# Minibinder mutants against a Knr4/Smi1-like protein

The target was the Knr4/Smi1-like domain-containing protein from Kitasatospora sp. CB01950.

Target: MEEDVGMSGAEAFLERVRRAAADSEDLRDTITPGELEAVERQLGFPLHPFLAALYTTVGNGGFGPMDGLLRLCAPELTDQDGRTGLGTTLRFRAEAGSGRRWPADVLPILAWGCGMMACVDCRSADGTVLLYEPNANEGADTSAAWFVDSPSLADWLRTWLDRCGWYEDDQADLPVWSEVADRLR

Starting binder and first reference: MDKSEKSKLRFKLYKEFLKIMREQAEEFKEKFGLDDKDARKIYKIFFKIFQEEFDKIIKIIFKIIFK

Structure prediction before any mutation:
């Protein structure tokens, strides 16, 4: 029969993430598919499939580098007392009339601190991870604030996994995100 | 150095400081016989303090380097 059933490469990697996340005291329970759909309706775009799998099968944040990924959503948190990827996106969109612009199909997933954020390009094939560095802003123009941290969300997480829970970027060139102009229209 | 290059340098410096803090947490762990859980608690406290002061530090460094 089928006795040597191995995990696929993607399933094996996700299980590796799950094991590392289980060591975090900050890990939150997963969200349901219904909760994901509700978030995606408010965002106006679907999450990248791998990112969605992280929130639905690993946890609603609290794992990954630093203090862990932001929660995707949390009805008990406010914009001031806590951060979620949904709440941060909606807040930045609301501020667009004040001269700040937030690109289409981008979801923040981690706060580096000092205003810097890791974000996922949910339209990309591989879950490209962007750096938002607001110190590059020139008044209302945010186009200079966006860099590519990793072309792949899986590879970005692998850096964290390979460093035993500590994040070290081996070779970040941080090229400017070439799609930024199209995404800020 | 243009603004884009300064922003890349700022993020790279931020990551270098995180690496130093990780190394210090490992030294604390060894010196005091801490388990991994307690070492992470110490690191998180130092990280919160660092986040409050990094922007001040980088402004001083950039004034020295760039003018």

All structures and outcomes were computed predictions, and none was confirmed by experiment.

## Trp7, Trp37, Ser43 and Arg44

The mutant carried tryptophan in place of Ser7 and Lys37, serine in place of Tyr43 and arginine in place of Lys44. On the target, the original serine touched Glu133 and Phe147, the tyrosine touched Trp166, and the lysines paired with Glu25 and Asp26. This binder was predicted to bind more weakly than the reference. No reliable pose emerged to explain why.

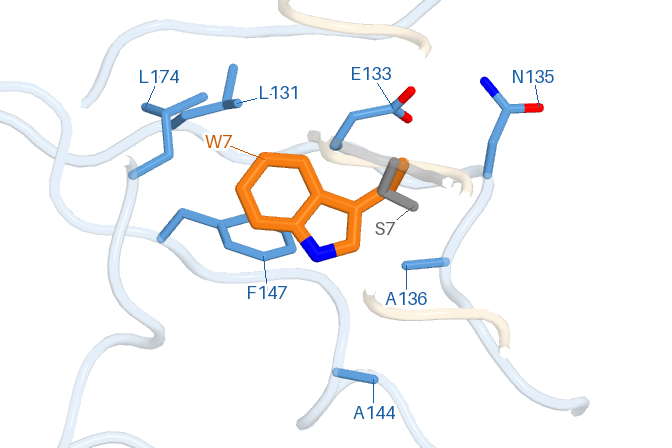
Tryptophan (orange) in place of Ser7 (gray), overlaid on the reference pose near target Glu133 and Phe147 (blue). In every panel, a dashed line is a polar contact in that particular model; the discussion ignores those that don't recur across predictions.

## Arg15, Gln22, Phe43 and Lys47

Arginine went in place of Lys15, glutamine in place of Arg22, phenylalanine in place of Tyr43 and lysine in place of Phe47. The originals' contacts included target Asp169, Glu168, Trp166 and Met66, respectively. With these mutations introduced, predicted affinity rose sharply, and the mutant became the reference.

Arg15 formed a salt bridge with target Asp149 and lay against Trp112 and Trp166. Gln22 hydrogen-bonded to target Tyr167, Lys47 paired with target Asp67, and Phe43 made no lasting contact. Arginine's flat, cationic tip plausibly suited the aromatic and acidic patch, although no mutation was tested alone.

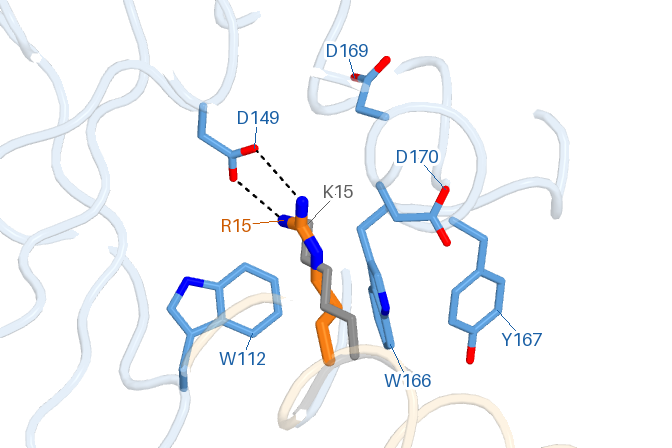
Arginine in place of Lys15, with target Trp112, Asp149 and Trp166.

## Lys10, Ser12 and Arg47

Lysine went in place of Arg10, serine in place of Lys12 and arginine in place of Lys47. The originals engaged target Glu133, the Ala172 backbone and Asp67, respectively. When these mutations entered the reference, modelled binding declined steeply. The pose was uncertain, so disruption of those polar links remained a guess.

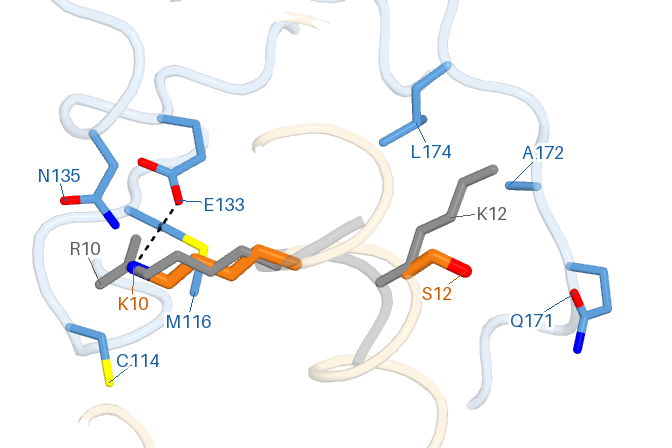
Lysine in place of Arg10 and serine in place of Lys12, with target Glu133 and Ala172.

## Asn7

Asparagine went in place of Ser7, which hydrogen-bonded to target Asn135 and the Ala136 backbone. Introducing it greatly decreased predicted affinity. The binder could not be placed confidently. Since asparagine is also polar, its extra size was the likelier problem.

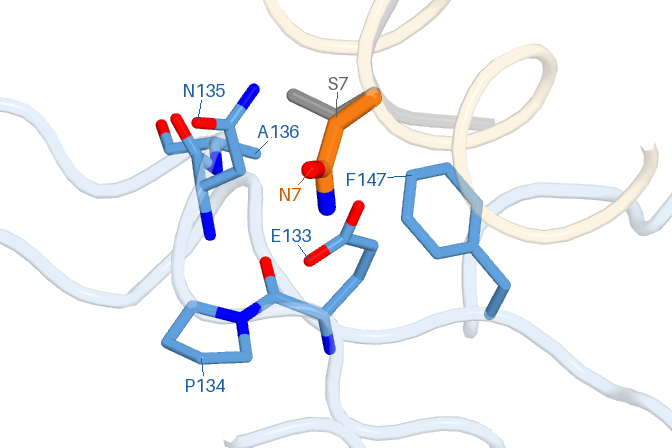
Asparagine in place of Ser7, overlaid on the reference pose near target Asn135 and Ala136.

## Pro15, Asn40 and Tyr54

The mutant had proline in place of Arg15, asparagine in place of Arg40 and tyrosine in place of Phe54. The arginines had paired with target Asp149 and Glu25, and the phenylalanine had touched target Cys114. This binder was predicted to bind far more weakly than the reference. Its pose was unresolved, but proline may have distorted the first helix while removing a salt bridge.

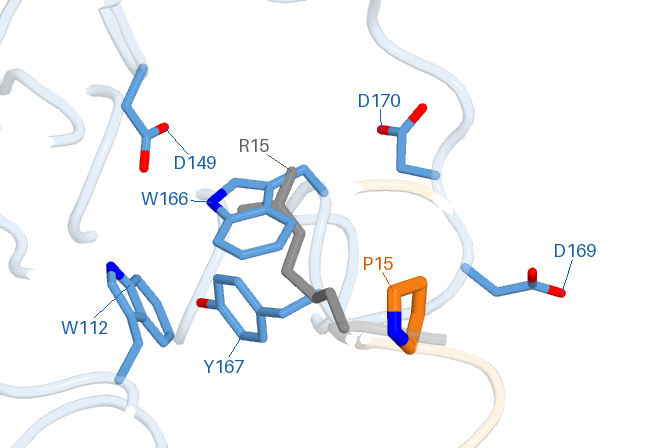
Proline in place of Arg15, with target Trp112, Asp149 and Trp166.

## Thr7, Tyr15 and Tyr40

Threonine went in place of Ser7, the partner of target Asn135 and Ala136, and tyrosine in place of Arg15 and Arg40, the partners of target Asp149 and Glu25. With these introduced, computed affinity fell sharply.

Thr7 lacked serine's hydrogen bonds. Tyr15 lay against target Trp112 and Tyr167, and Tyr40 hydrogen-bonded to target Asp67. These contacts apparently could not make up for the lost polar links.

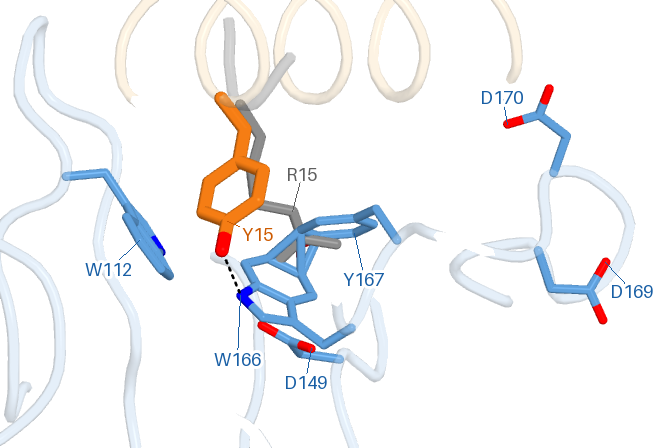
Tyrosine in place of Arg15, with target Trp112, Asp149 and Tyr167.

## Thr19, Arg44 and Leu54

Threonine went in place of Lys19, arginine in place of Lys44 and leucine in place of Phe54. Lys19 had touched target Tyr167, Lys44 had grazed target Asp26 and Asp67, and Phe54 had met target Cys114. When these mutations entered the reference, predicted binding declined severely. Without a dependable pose, the cause stayed open.

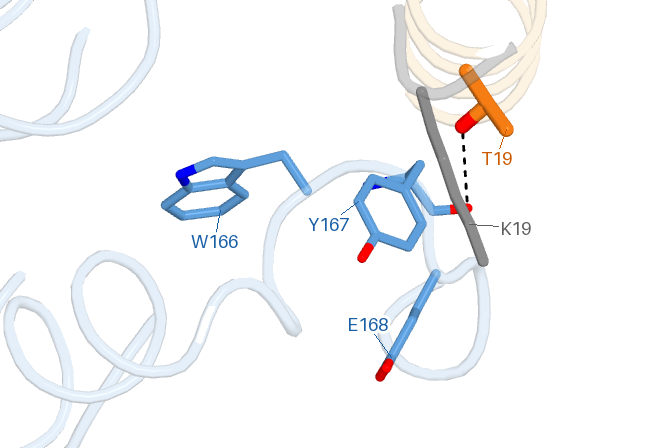
Threonine in place of Lys19, with target Tyr167.

## Asp51

Aspartate went in place of Gln51, which rested against target Cys114. Introducing it increased predicted affinity, and this mutant became the reference.

Asp51 kept that contact. Binder Lys47 left target Asp67 for the Trp112 backbone, and binder Arg10 gained a hydrogen bond to the target's Cys114 backbone. The new carboxylate may have helped indirectly by orienting these two basic side chains.

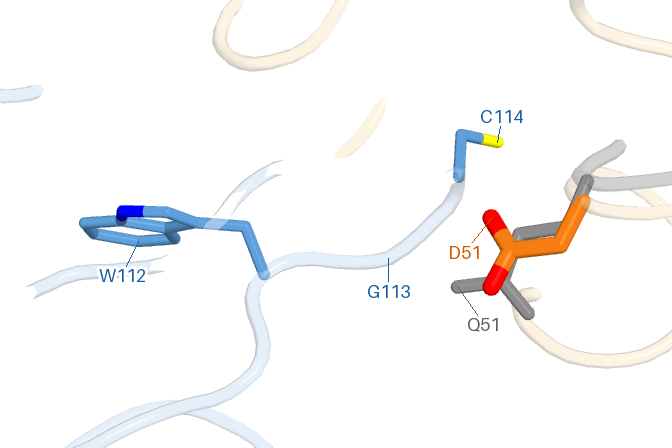
Aspartate in place of Gln51, with target Trp112, Gly113 and Cys114.

## Leu40

The mutant had leucine in place of Arg40, which now paired with target Asp26 and hydrogen-bonded to the Met66 backbone. This binder was predicted to bind about as strongly as the reference, which was retained. Leucine only brushed those residues, suggesting that arginine's polar contacts added little net benefit.

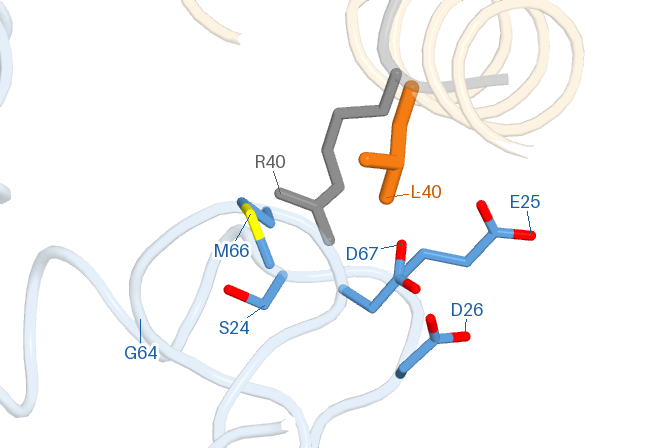
Leucine in place of Arg40, with target Asp26 and Met66.

## Glu40

Glutamate went in place of Arg40, reversing the charge beside target Asp26 and Met66. With it introduced, modelled affinity fell. Glu40 held no stable contact, and binder Lys3 and Ser7 lost hydrogen bonds to the target backbone. Because leucine was tolerated, repulsion from the acidic patch seemed a better explanation than the missing salt bridge.

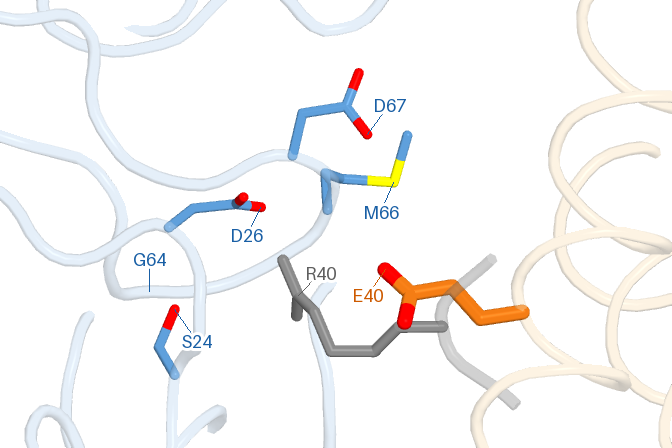
Glutamate in place of Arg40, with target Asp26, Met66 and Asp67.

## Lys16, Leu19 and Asp63

Lysine went in place of Glu16, leucine in place of Lys19 and aspartate in place of Lys63. Glu16 had grazed target Tyr167, Lys19 had leaned on it, and Lys63 had no consistent partner. When these mutations were introduced, predicted binding improved, giving a new reference.

Only Leu19 contacted the target, still at Tyr167, while binder Lys12 and Arg15 gained contacts with target Asp170. Leucine may have suited the ring, and Lys16 the acidic surroundings, but their contributions were not separated.

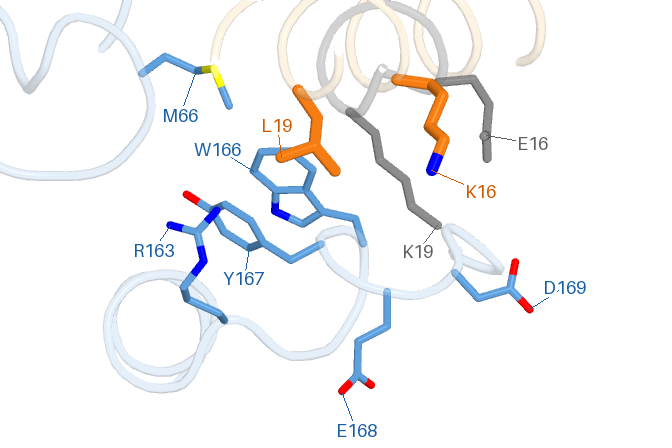
Leucine in place of Lys19 and lysine in place of Glu16, with target Tyr167, Glu168 and Asp169.

## Ser14

Serine went in place of Tyr14, which covered target Trp112, Gly113, Cys114 and Met116 and hydrogen-bonded to the Trp112 backbone. Introducing it greatly decreased computed affinity. Serine reached only target Met116, probably leaving the ring's space unfilled.

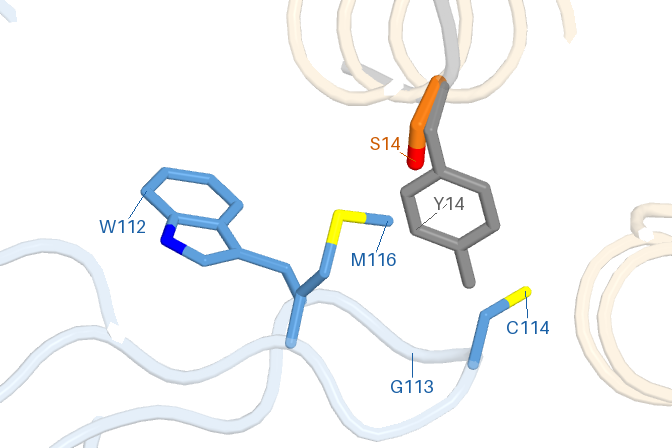
Serine in place of Tyr14, with target Trp112 and Met116.

## Asp7, Asp8 and Val18

The mutant had aspartate in place of Ser7 and Lys8, and valine in place of Leu18. On the target, the serine had bonded to Asn135 and Ala136 and the lysine to the Asp173 and Leu174 backbone, while the leucine touched Met66. This binder was predicted to bind far more weakly than the reference. No trustworthy pose emerged, though nearby target acids may have repelled the aspartates.

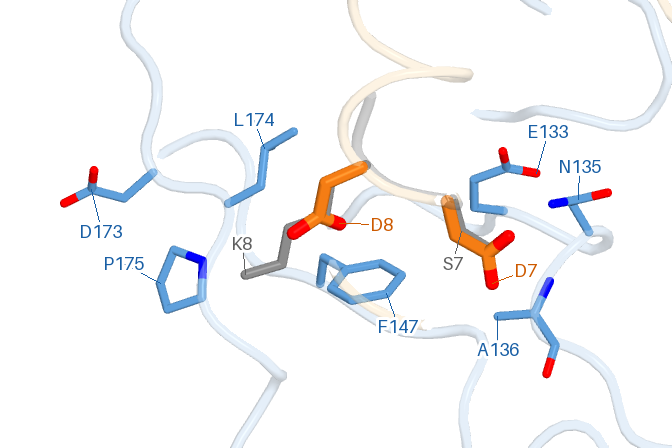
Aspartate in place of Ser7 and Lys8, overlaid on the reference pose near target Glu133 and Asp173.

## Met3, Leu43 and His54

Methionine went in place of Lys3, leucine in place of Phe43 and histidine in place of Phe54. Lys3 had bonded to target Asn137 and Glu138, Phe43 had skimmed target Met66 and Asp67, and Phe54 had touched target Cys114. With these introduced, predicted affinity fell steeply. The placement was too uncertain to suggest which mutation mattered.

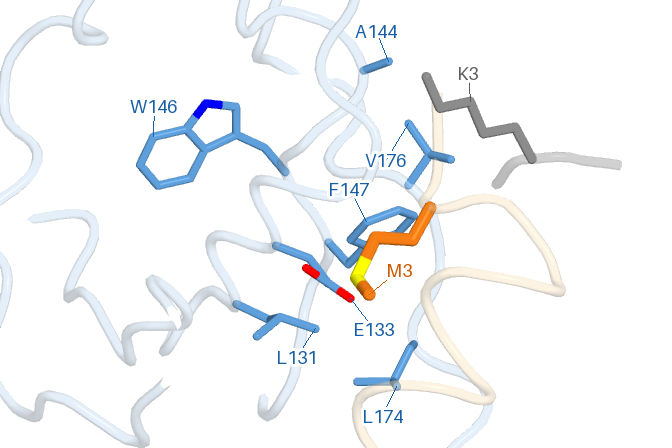
Methionine in place of Lys3, overlaid on the reference pose with target Glu133 and Phe147.

## Phe14

Phenylalanine went in place of Tyr14, whose hydroxyl bonded to the target's Trp112 backbone. When it entered the reference, modelled binding declined. The ring kept its packing but lost the hydrogen bond. Together with the larger loss for serine, this suggested that both ring and hydroxyl contributed.

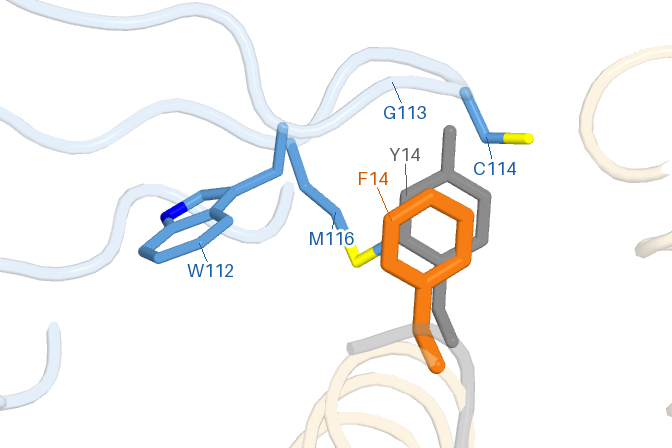
Phenylalanine in place of Tyr14, with target Trp112, Gly113, Cys114 and Met116.

## Leu7, Arg22, Asn37 and His43

Leucine went in place of Ser7, arginine in place of Gln22, asparagine in place of Lys37 and histidine in place of Phe43. The originals' contacts included target Asn135, Met66, Glu25 and, faintly, Asp67, respectively. Introducing these mutations greatly decreased predicted affinity.

Arg22 and His43 held no contact, and Asn37 only grazed target Glu25. Leu7 packed without serine's hydrogen bonds, and binder Lys3 and Lys8 each lost a bond to the target backbone, perhaps because leucine crowded that end of the helix.

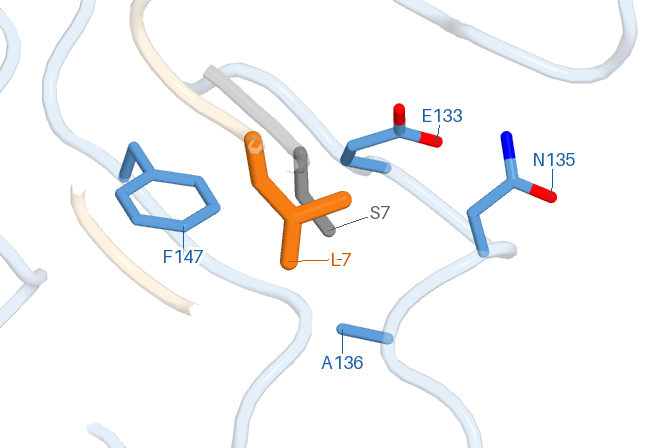
Leucine in place of Ser7, with target Asn135, Ala136 and Phe147.

## Arg16, Gln40 and Ile54

The mutant had arginine in place of Lys16, glutamine in place of Arg40 and isoleucine in place of Phe54. Lys16 had no regular partner, Arg40 had paired with target Glu25 and Asp26, and Phe54 had touched target Cys114. This binder was predicted to bind far more weakly than the reference.

Arg16 stayed unengaged and Gln40 brushed target Met66. Ile54 still reached target Cys114, but binder Tyr14 no longer did. Given the earlier tolerance of Leu40, losing the ring at position 54 was a plausible but unproven cause.

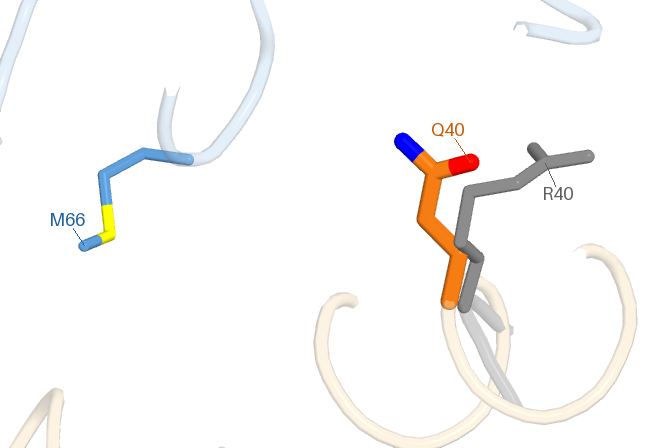
Glutamine in place of Arg40, with the reference overlaid on the mutant's pose near target Met66.

## The accumulated mutations

The best design carried Arg15, Lys16, Leu19, Gln22, Phe43, Lys47, Asp51 and Asp63. Its interface was confidently modelled, and it was predicted to bind far more strongly than the starting binder.

Final binder: MDKSEKSKLRFKLYRKFLLIMQEQAEEFKEKFGLDDKDARKIFKIFKKIFDEEFDKIIKIIFDIIFK

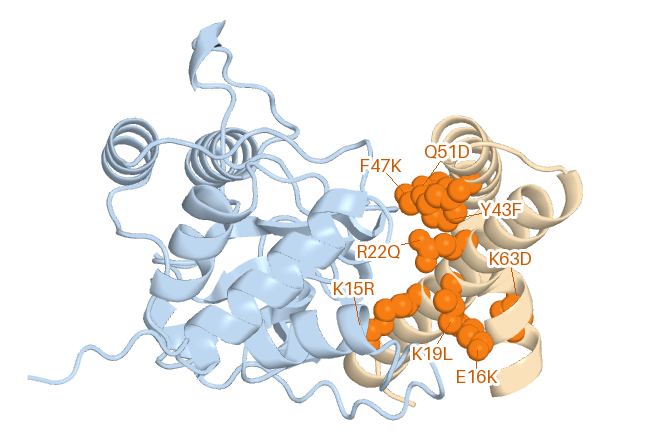
The final complex, with the target pale blue, the binder pale orange and the mutated side chains as orange spheres.

## What the predictions favored

The binder's first helix carried most of the interface. Single mutations supported a small, hydrogen-bonding serine at position 7 and a tyrosine at 14, offering both ring and hydroxyl around target Trp112. Grouped mutations favored arginine at 15, among the target's tryptophans and aspartates, and leucine at 19, against target Tyr167. Binder Lys3, Lys8, Arg10 and Lys12 supplied basic groups for target acids and backbone, while binder Phe11 and Leu18 supplied hydrophobic packing, though none of these was tested alone.

On the second helix, the predictions favored Asp51 alongside Lys47 and, tentatively, phenylalanine at 54. Position 40 accepted arginine or leucine. They argued against an acid at 40, anything larger than serine at 7, trimming Tyr14 and, on grouped evidence only, proline at 15 or an acid at 8.